# A minibinder for a chemotaxis signal transduction protein

A methionine stands out among the valines, leucines and scattered charged residues of a site built largely from strands. That site belongs to the target, a chemotaxis signal transduction protein, and the design facing it is a 70-residue minibinder. Every binding effect described here, like every structure, is a computed prediction and not a measurement.

Target sequence: MLLLTFRVAHDLYAVAAERVVEVVPRIELRPIPHAPESLAGLFNYRGKAVPVIDLGVLLGSTPCLERLHTRVILVDEPGGRGERLIGLVAENVSDVIMVKQEQVVLAAMNMEQAPYLGTVVRTEMGLVQVISVDKVLPKSLREGIFGPPSEAP

Starting binder: MDEELEKQIQQAMLLFKKVHGHSDEDVISRRIKFYSKNGKVYLYELTVYKEGGERKVKAKKLRVYDEDEQ

Co-folded model of the target and the binder:
Amino acid sequence: MLLLTFRVAHDLYAVAAERVVEVVPRIELRPIPHAPESLAGLFNYRGKAVPVIDLGVLLGSTPCLERLHTRVILVDEPGGRGERLIGLVAENVSDVIMVKQEQVVLAAMNMEQAPYLGTVVRTEMGLVQVISVDKVLPKSLREGIFGPPSEAP
Amino acid sequence: MDEELEKQIQQAMLLFKKVHGHSDEDVISRRIKFYSKNGKVYLYELTVYKEGGERKVKAKKLRVYDEDEQ
Repeated sequence: MLLLTFRVAHDLYAVAAERVVEVVPRIELRPIPHAPESLAGLFNYRGKAVPVIDLGVLLGSTPCLERLHTRVILVDEPGGRGERLIGLVAENVSDVIMVKQEQVVLAAMNMEQAPYLGTVVRTEMGLVQVISVDKVLPKSLREGIFGPPSEAP
Repeated sequence: MDEELEKQIQQAMLLFKKVHGHSDEDVISRRIKFYSKNGKVYLYELTVYKEGGERKVKAKKLRVYDEDEQ
């Protein structure tokens, strides 16, 4: 499995490379009224409104947006086919790694309070927590921003 | 080199370009390991560089060794 690794605070995380559209510099975000704290705002990407999640806030840490060396990882939302993007704010977005199934040391627990936490893999850099990008937005919020999946027949 | 390994290398090159395409640095290199079904590890160096006003990516094989080595 090919992973894009990054940091939130001092810990290593990753997303599946197949979901990555682009990594862009930090940009100005427009607030969303009444959104959860982890939803930092909206960003206009080539005329598309992209919701941006601060992974520091989502993970119960300090906001990544308060850090100097942040990047926004643009990922493809399921069923969006490049038309529904989500931004993930993280630090030190630089390393691409290939991992094998044997490197999995903890399966996804499917925790109700943190459903976005996938497998944990052991690498030469240490333990890496995989983030399930499909689960970083609650279903109701995702539908409110993108509309229901049936809206794109 | 087998077909699956070549596919993995091409996917990693594409991702590396996506990740570093907006960097201010002239050249960025990172090492990545690929694992074959026959138990070999292929260590590559992926490089994003600027040529002719365009960002390009290349891959260079550095080492091949048995997975039982570190």

All replacements are in the binder. Each mutant is made from the running best, initially the starting binder, and compared with it.

## p.Gln11Ala, p.Lys33Arg and p.Glu67Leu

What follows when helix, strand and loop positions change together? Predicted affinity falls sharply. Beforehand, Gln11 grazes target Leu2, while Lys33 and Glu67 form salt bridges with target Glu124 and Lys100, respectively. Leucine cannot pair with a charge, but the mutant cannot be placed reliably, so the cause remains open.

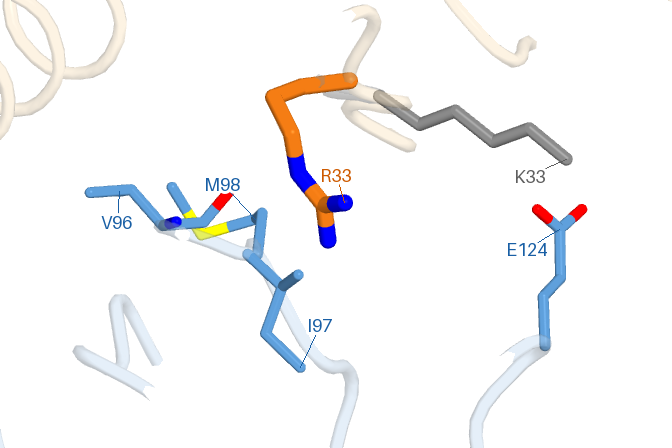
Here p.Lys33Arg is overlaid on the earlier pose, with the old side chain gray, the new one orange, and target Val96, Ile97, Met98 and Glu124 blue. In every panel, a dashed line is a polar contact in that particular model; a bond that most other predictions lack is treated as absent in the text.

## p.Lys18Phe, p.His20Thr and p.Lys33Tyr

What if two lysines turn aromatic and a histidine becomes threonine? By the model, this mutant is far less likely to bind. In the running best, Lys18 and His20 of the first helix hydrogen-bond to the target backbone at Val20 and Ser94, and Lys33 pairs with target Glu124. Losing these polar links may matter, though no dependable arrangement emerges to show it.

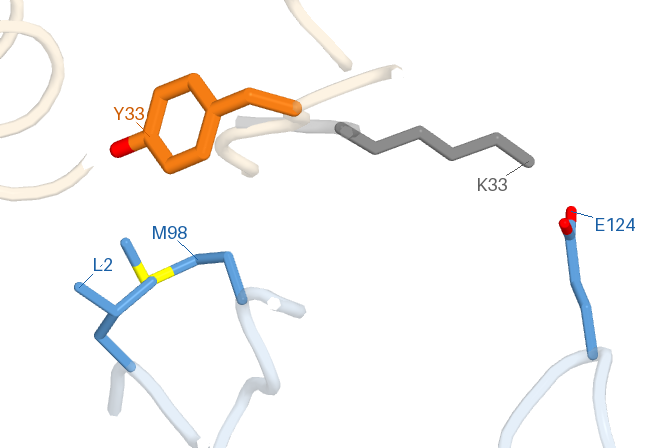
The p.Lys33Tyr replacement is superimposed on the earlier pose beside target Leu2, Met98 and Glu124.

## p.Ile32Val

Does trimming one carbon from a first-strand side chain matter? The modelled interface improves, and this mutant becomes the running best. Isoleucine rests against target Val96 and Ile97, whereas valine only skims Val96 and Met98. Valine suits strands, but the lighter contact does not explain the gain.

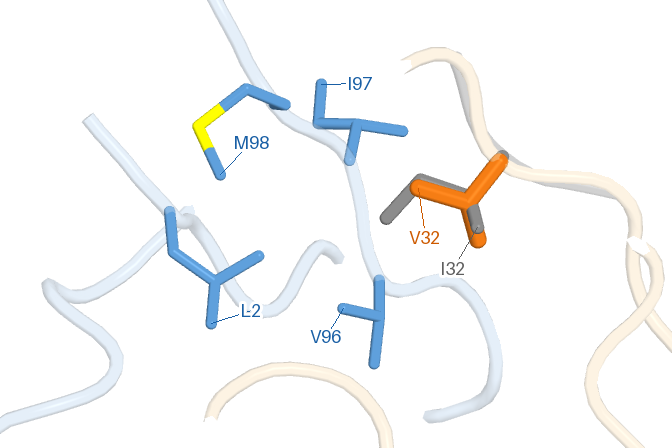
The p.Ile32Val replacement appears with target Leu2, Val96, Ile97 and Met98.

## p.Tyr35Glu

How does an acid fare in place of this strand's tyrosine? Predicted affinity falls steeply. Tyr35 lies against target Met98 and Lys100. Glutamate forms a salt bridge with Lys100 but leaves Met98 and approaches the like-charged target Glu102, while binder Glu67 loses its own bridge. The exchange probably sacrifices packing merely to relocate a charge pair.

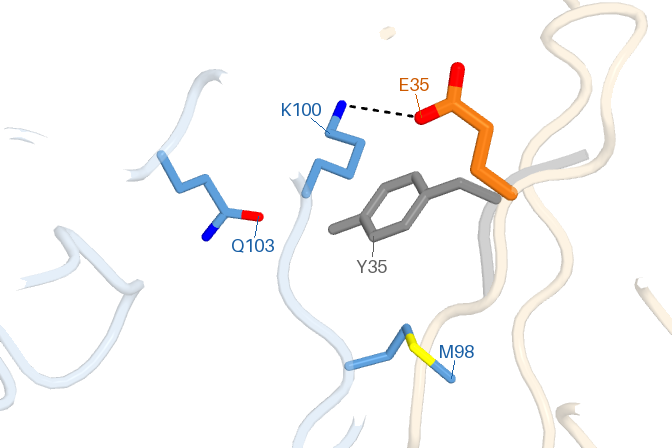
Target Met98, Lys100 and Gln103 are drawn around p.Tyr35Glu.

## p.Gly21Asn

What happens when the loop glycine after the helix gains a side chain? The mutant is more likely to bind, by the model, and Asn21 is carried forward. Neither residue contacts the target steadily, but binder Phe16 now meets target Val96. The benefit may be indirect, through the loop's shape.

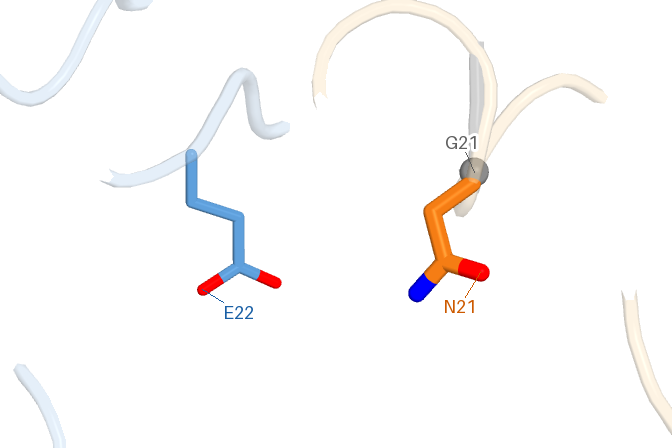
The p.Gly21Asn replacement is shown with target Glu22.

## p.Lys33Leu

What does leucine do at this first-strand position? The modelled interface deteriorates badly. The salt bridge to target Glu124 gives way to faint contact with Glu124 and Met98. Binder Val19 and His22 also lose packing against target Val23 and Glu22, although binder Lys18 gains target Val21. This single replacement suggests that the positive charge is valuable.

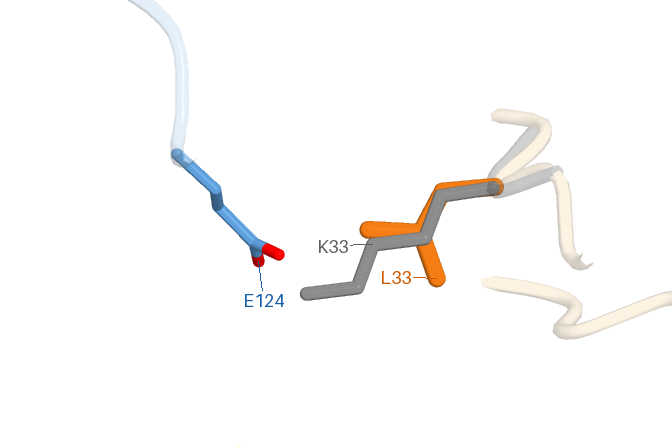
Target Glu124 is drawn beside p.Lys33Leu.

## p.Lys60Arg

Does exchanging basic residues on the third strand have an effect? Predicted affinity holds about level, and the running best stands. Neither side chain engages the target steadily, and the charge is conserved.

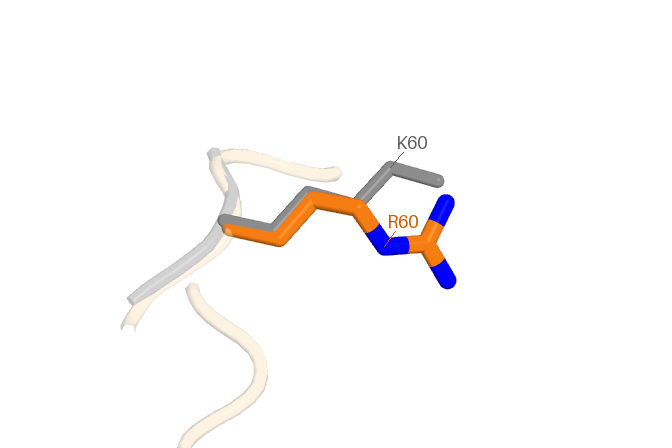
The p.Lys60Arg replacement has no target residue near enough to draw.

## p.Val19Ile, p.Lys33Arg and p.Tyr35Gln

How does a larger helix residue combine with two strand replacements? Binding becomes much less likely, by the model. Ile19 retains target Leu4, Val93 and Ser94 but loses Val23. Arg33 preserves the bridge to target Glu124, and Gln35 hydrogen-bonds to target Lys100 but gives up Met98. Lost hydrophobic packing is a plausible cause, though no single replacement can be blamed.

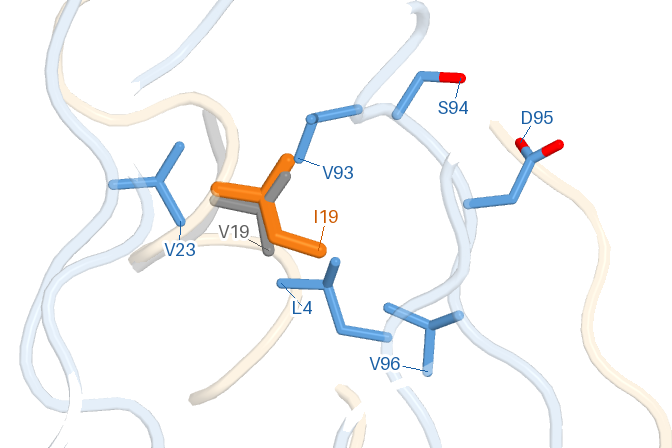
The p.Val19Ile replacement sits among target Leu4, Val23, Val93 and Ser94.

## p.Phe16Trp, p.Val19Ile and p.Asn21Ser

What comes of enlarging two helix residues while shortening a loop residue? There is a large fall in predicted affinity. Phe16 packs against target Val96, which tryptophan only brushes. Of valine's partners, Ile19 keeps just target Leu4, and Ser21 scarcely reaches target Val23. Binder His20 also loses its hydrogen bond to target Ser94. The added bulk may shift the helix, but the replacements' effects cannot be separated.

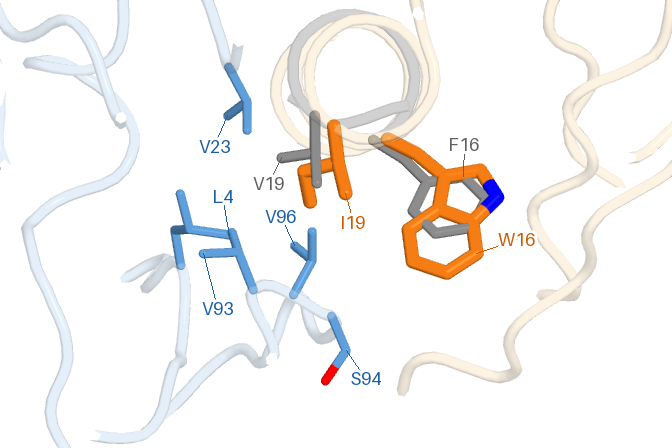
Both p.Val19Ile and p.Phe16Trp appear with target Leu4, Val23, Val93, Ser94 and Val96.

## p.Val19Met, p.His20Thr and p.His22Lys

What if the helix end and the following loop change together? The modelled interface deteriorates greatly. Met19 trades target Val23 for Asp95, and Thr20 lacks histidine's hydrogen bond to target Ser94. Lys22 keeps target Pro25 but loses Val24 and the hydrogen bond to Glu22. New hydrogen bonds from binder Asn21 and Arg30 to the target backbone apparently fail to offset the combined losses.

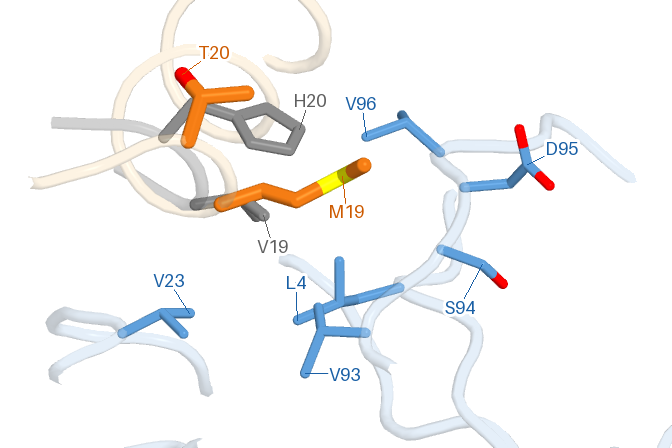
Target Leu4, Val23, Val93, Ser94 and Asp95 accompany p.Val19Met and p.His20Thr.

## p.Phe16Met

How does a flexible chain compare with a ring at this helix position? The mutant is about as likely to bind, by the model, and Phe16 stays. Both residues pack against target Val96, suggesting that either hydrophobic shape serves.

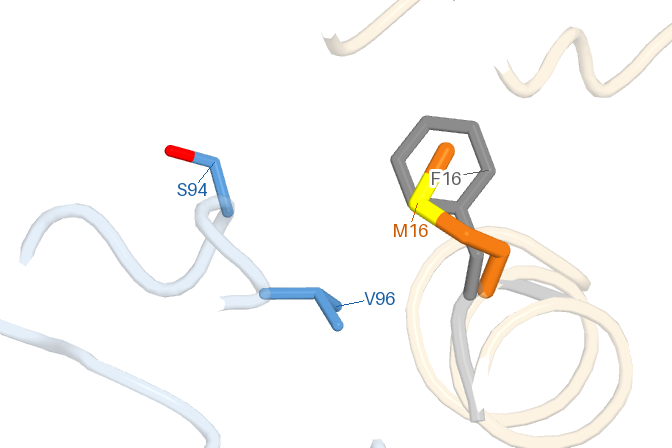
The p.Phe16Met replacement is shown beside target Ser94 and Val96.

## p.Glu67Asp

What does shortening this loop acid do? Predicted affinity hardly moves, so Glu67 remains. Aspartate loses the packing against target Lys100 but preserves the salt bridge, which may be the more useful part of the contact.

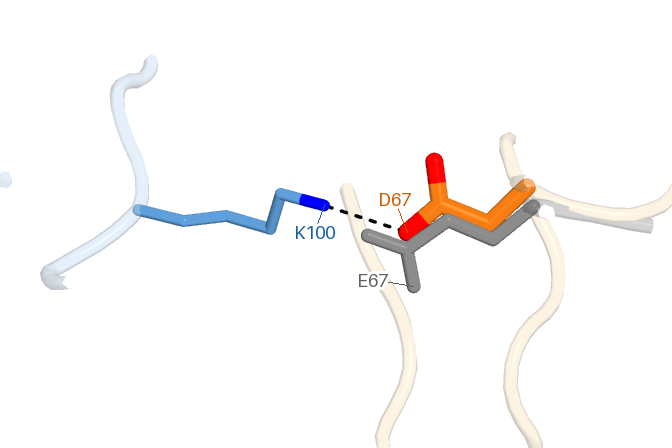
Target Lys100 appears next to p.Glu67Asp.

## p.Gln8Met

How does a more hydrophobic residue fare early in the helix? The modelled interface is about as good as before, and Gln8 is retained. Methionine keeps target Met98 and adds Leu2. Binder Leu15 loses that same Leu2, among other shifts, so gains and losses may cancel.

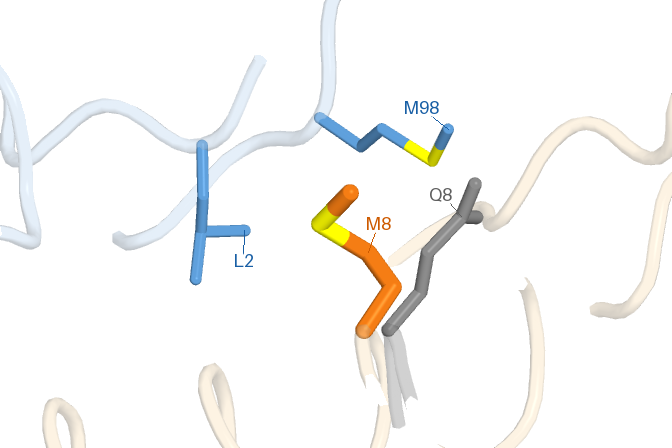
The p.Gln8Met replacement is drawn with target Leu2 and Met98.

## p.Lys61Leu

Does removing a charge from the third strand matter? Predicted affinity is essentially unchanged, and the replacement is not kept. Neither lysine nor leucine makes lasting contact with the target here.

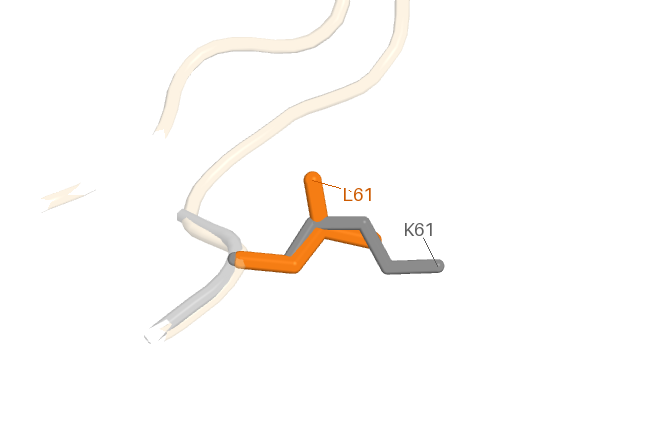
No target residue lies close enough to appear with p.Lys61Leu.

## p.Leu15Ile

What if this helix side chain branches nearer the backbone? By the model, binding is about equally likely, and the running best stands. Leucine contacts target Leu2, Leu4, Ala17, Val20 and Val96, whereas isoleucine keeps only Ala17 and Val96. New packing of binder Gln11 and Lys18 against target Leu2 and Val21 may compensate.

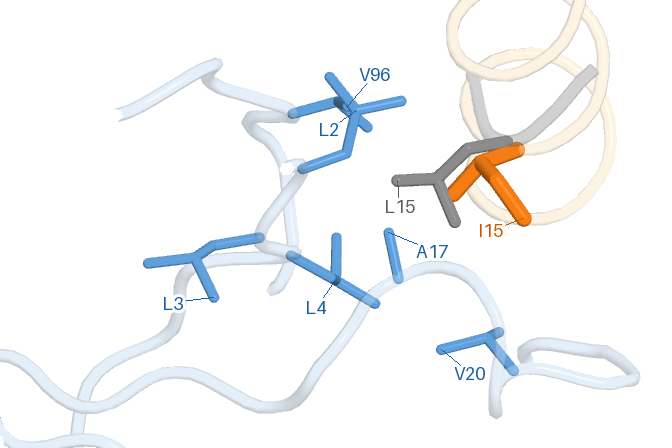
Target Leu2, Leu4, Ala17, Val20 and Val96 surround p.Leu15Ile.

## p.Ala12Gly

What follows from removing a methyl group from the helix? Predicted affinity stays much the same, and Ala12 remains. Alanine rests on target Leu2, while glycine only grazes Leu2 and Val96, so this small contact seems dispensable.

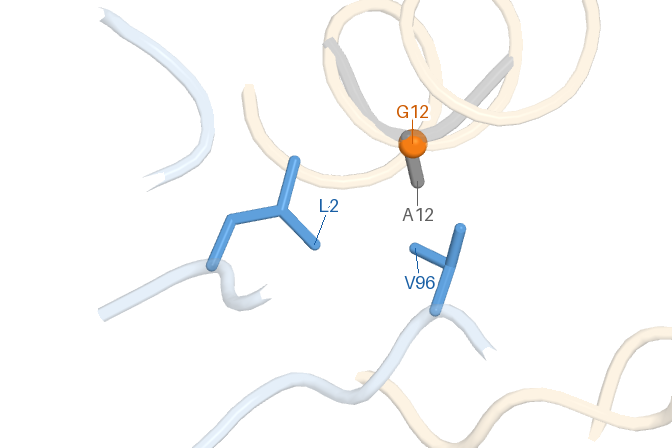
The p.Ala12Gly replacement appears with target Leu2 and Val96.

## p.Gln11Lys, p.Met13Ala and p.Leu15Phe

How do these three helix replacements fare together? Predicted affinity rises, and all three enter the running best. Lys11, like glutamine, just brushes target Leu2, and position 13 has no steady contact before or after. Phe15 retains leucine's hydrophobic partners. Binder Lys18 gains packing against target Val21 and Glu22, while binder Gln8 and Val19 lose target Met98 and Val23. The ring may fill the patch more fully, but its contribution is not isolated.

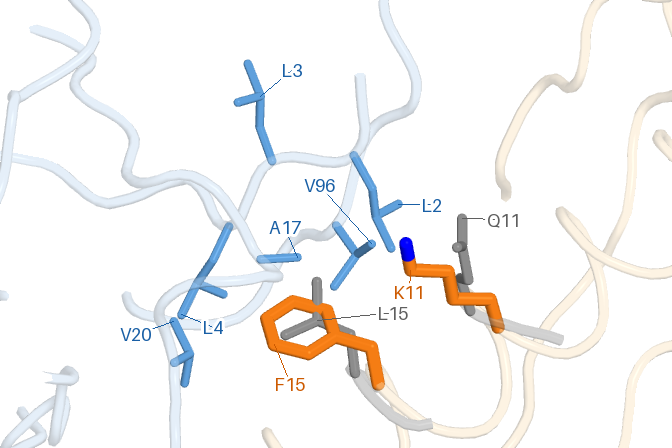
Both p.Leu15Phe and p.Gln11Lys are shown with target Leu2, Leu4, Ala17, Val20 and Val96.

## p.His22Val

What does valine do in place of the loop histidine? The mutant is far less likely to bind, by the model. His22 hydrogen-bonds to target Glu22 and lies against Glu22, Val24 and Pro25, while valine holds none of them. Binder Phe16 and Lys18 lose packing too, suggesting that the histidine helps seat the neighbouring helix.

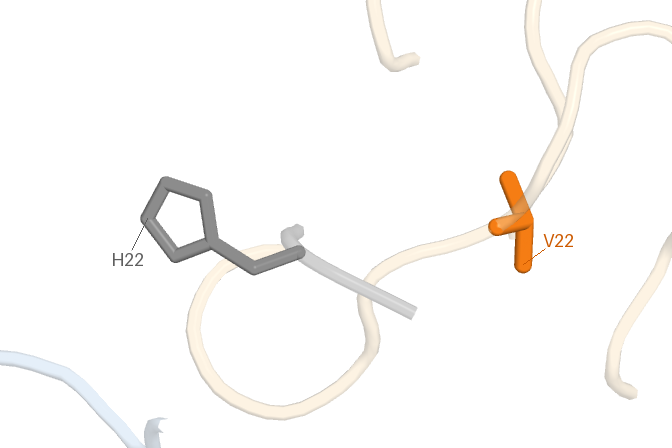
For p.His22Val, the old binder is overlaid on the new pose, with no target residue close enough to draw.

## p.Phe15Trp

How does a larger ring fare at this helix position? The modelled interface deteriorates markedly. Tryptophan keeps target Leu2 and Ala17 and reaches Glu18, but loses Leu4, Val20 and Val96. Binder Lys18 also loses its hydrogen bond to the target backbone. The indole is probably too large for a patch that accepts leucine, isoleucine and phenylalanine.

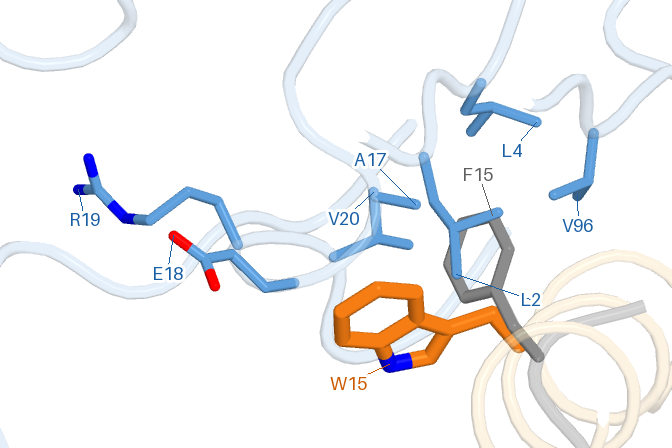
The p.Phe15Trp replacement is drawn with target Leu2, Leu4, Ala17, Glu18, Val20 and Val96.

## The resulting design

The overall best carries p.Gln11Lys, p.Met13Ala, p.Leu15Phe, p.Gly21Asn and p.Ile32Val. By the model, it is far more likely to bind than the starting binder, and its interface is predicted with confidence.

Final binder: MDEELEKQIQKAALFFKKVHNHSDEDVISRRVKFYSKNGKVYLYELTVYKEGGERKVKAKKLRVYDEDEQ

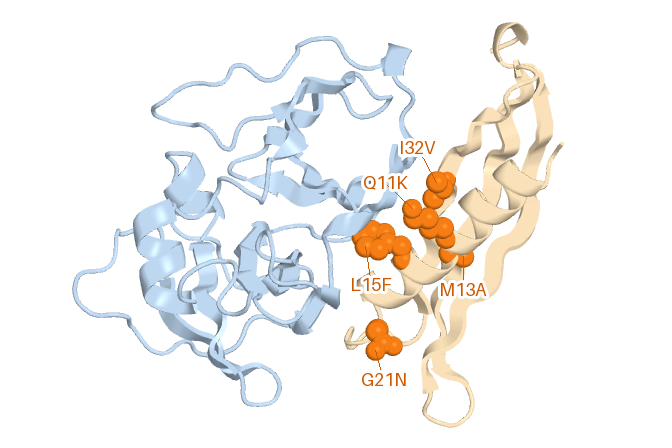
The whole complex shows the target in pale blue and the binder in pale orange, with side chains that differ from the start as orange spheres.

## What this target wants from a binder

The predictions favor a hydrophobic helix face against target Leu2, Leu4, Ala17, Val20 and Val96. Binder position 15 suits phenylalanine or a leucine-sized residue, and position 16 accepts phenylalanine or methionine. Valine is the safest choice at 19, although larger residues appear only alongside other replacements.

Around this face, the favored designs keep hydrogen bonds from binder Lys18 and His20 to the target backbone at Val20 and Ser94, and from binder His22 to target Glu22. The binder's aromatic Phe34 and Tyr35 cover target Met98. Binder Arg30 and Lys33 pair with target Asp95 and Glu124, and either acid at binder position 67 pairs with target Lys100.

The clearest things to avoid in the binder, each predicted to be costly on its own, are tryptophan's bulk at 15, valine in place of the hydrogen-bonding histidine at 22, uncharged leucine at 33, and glutamate in place of the ring at 35.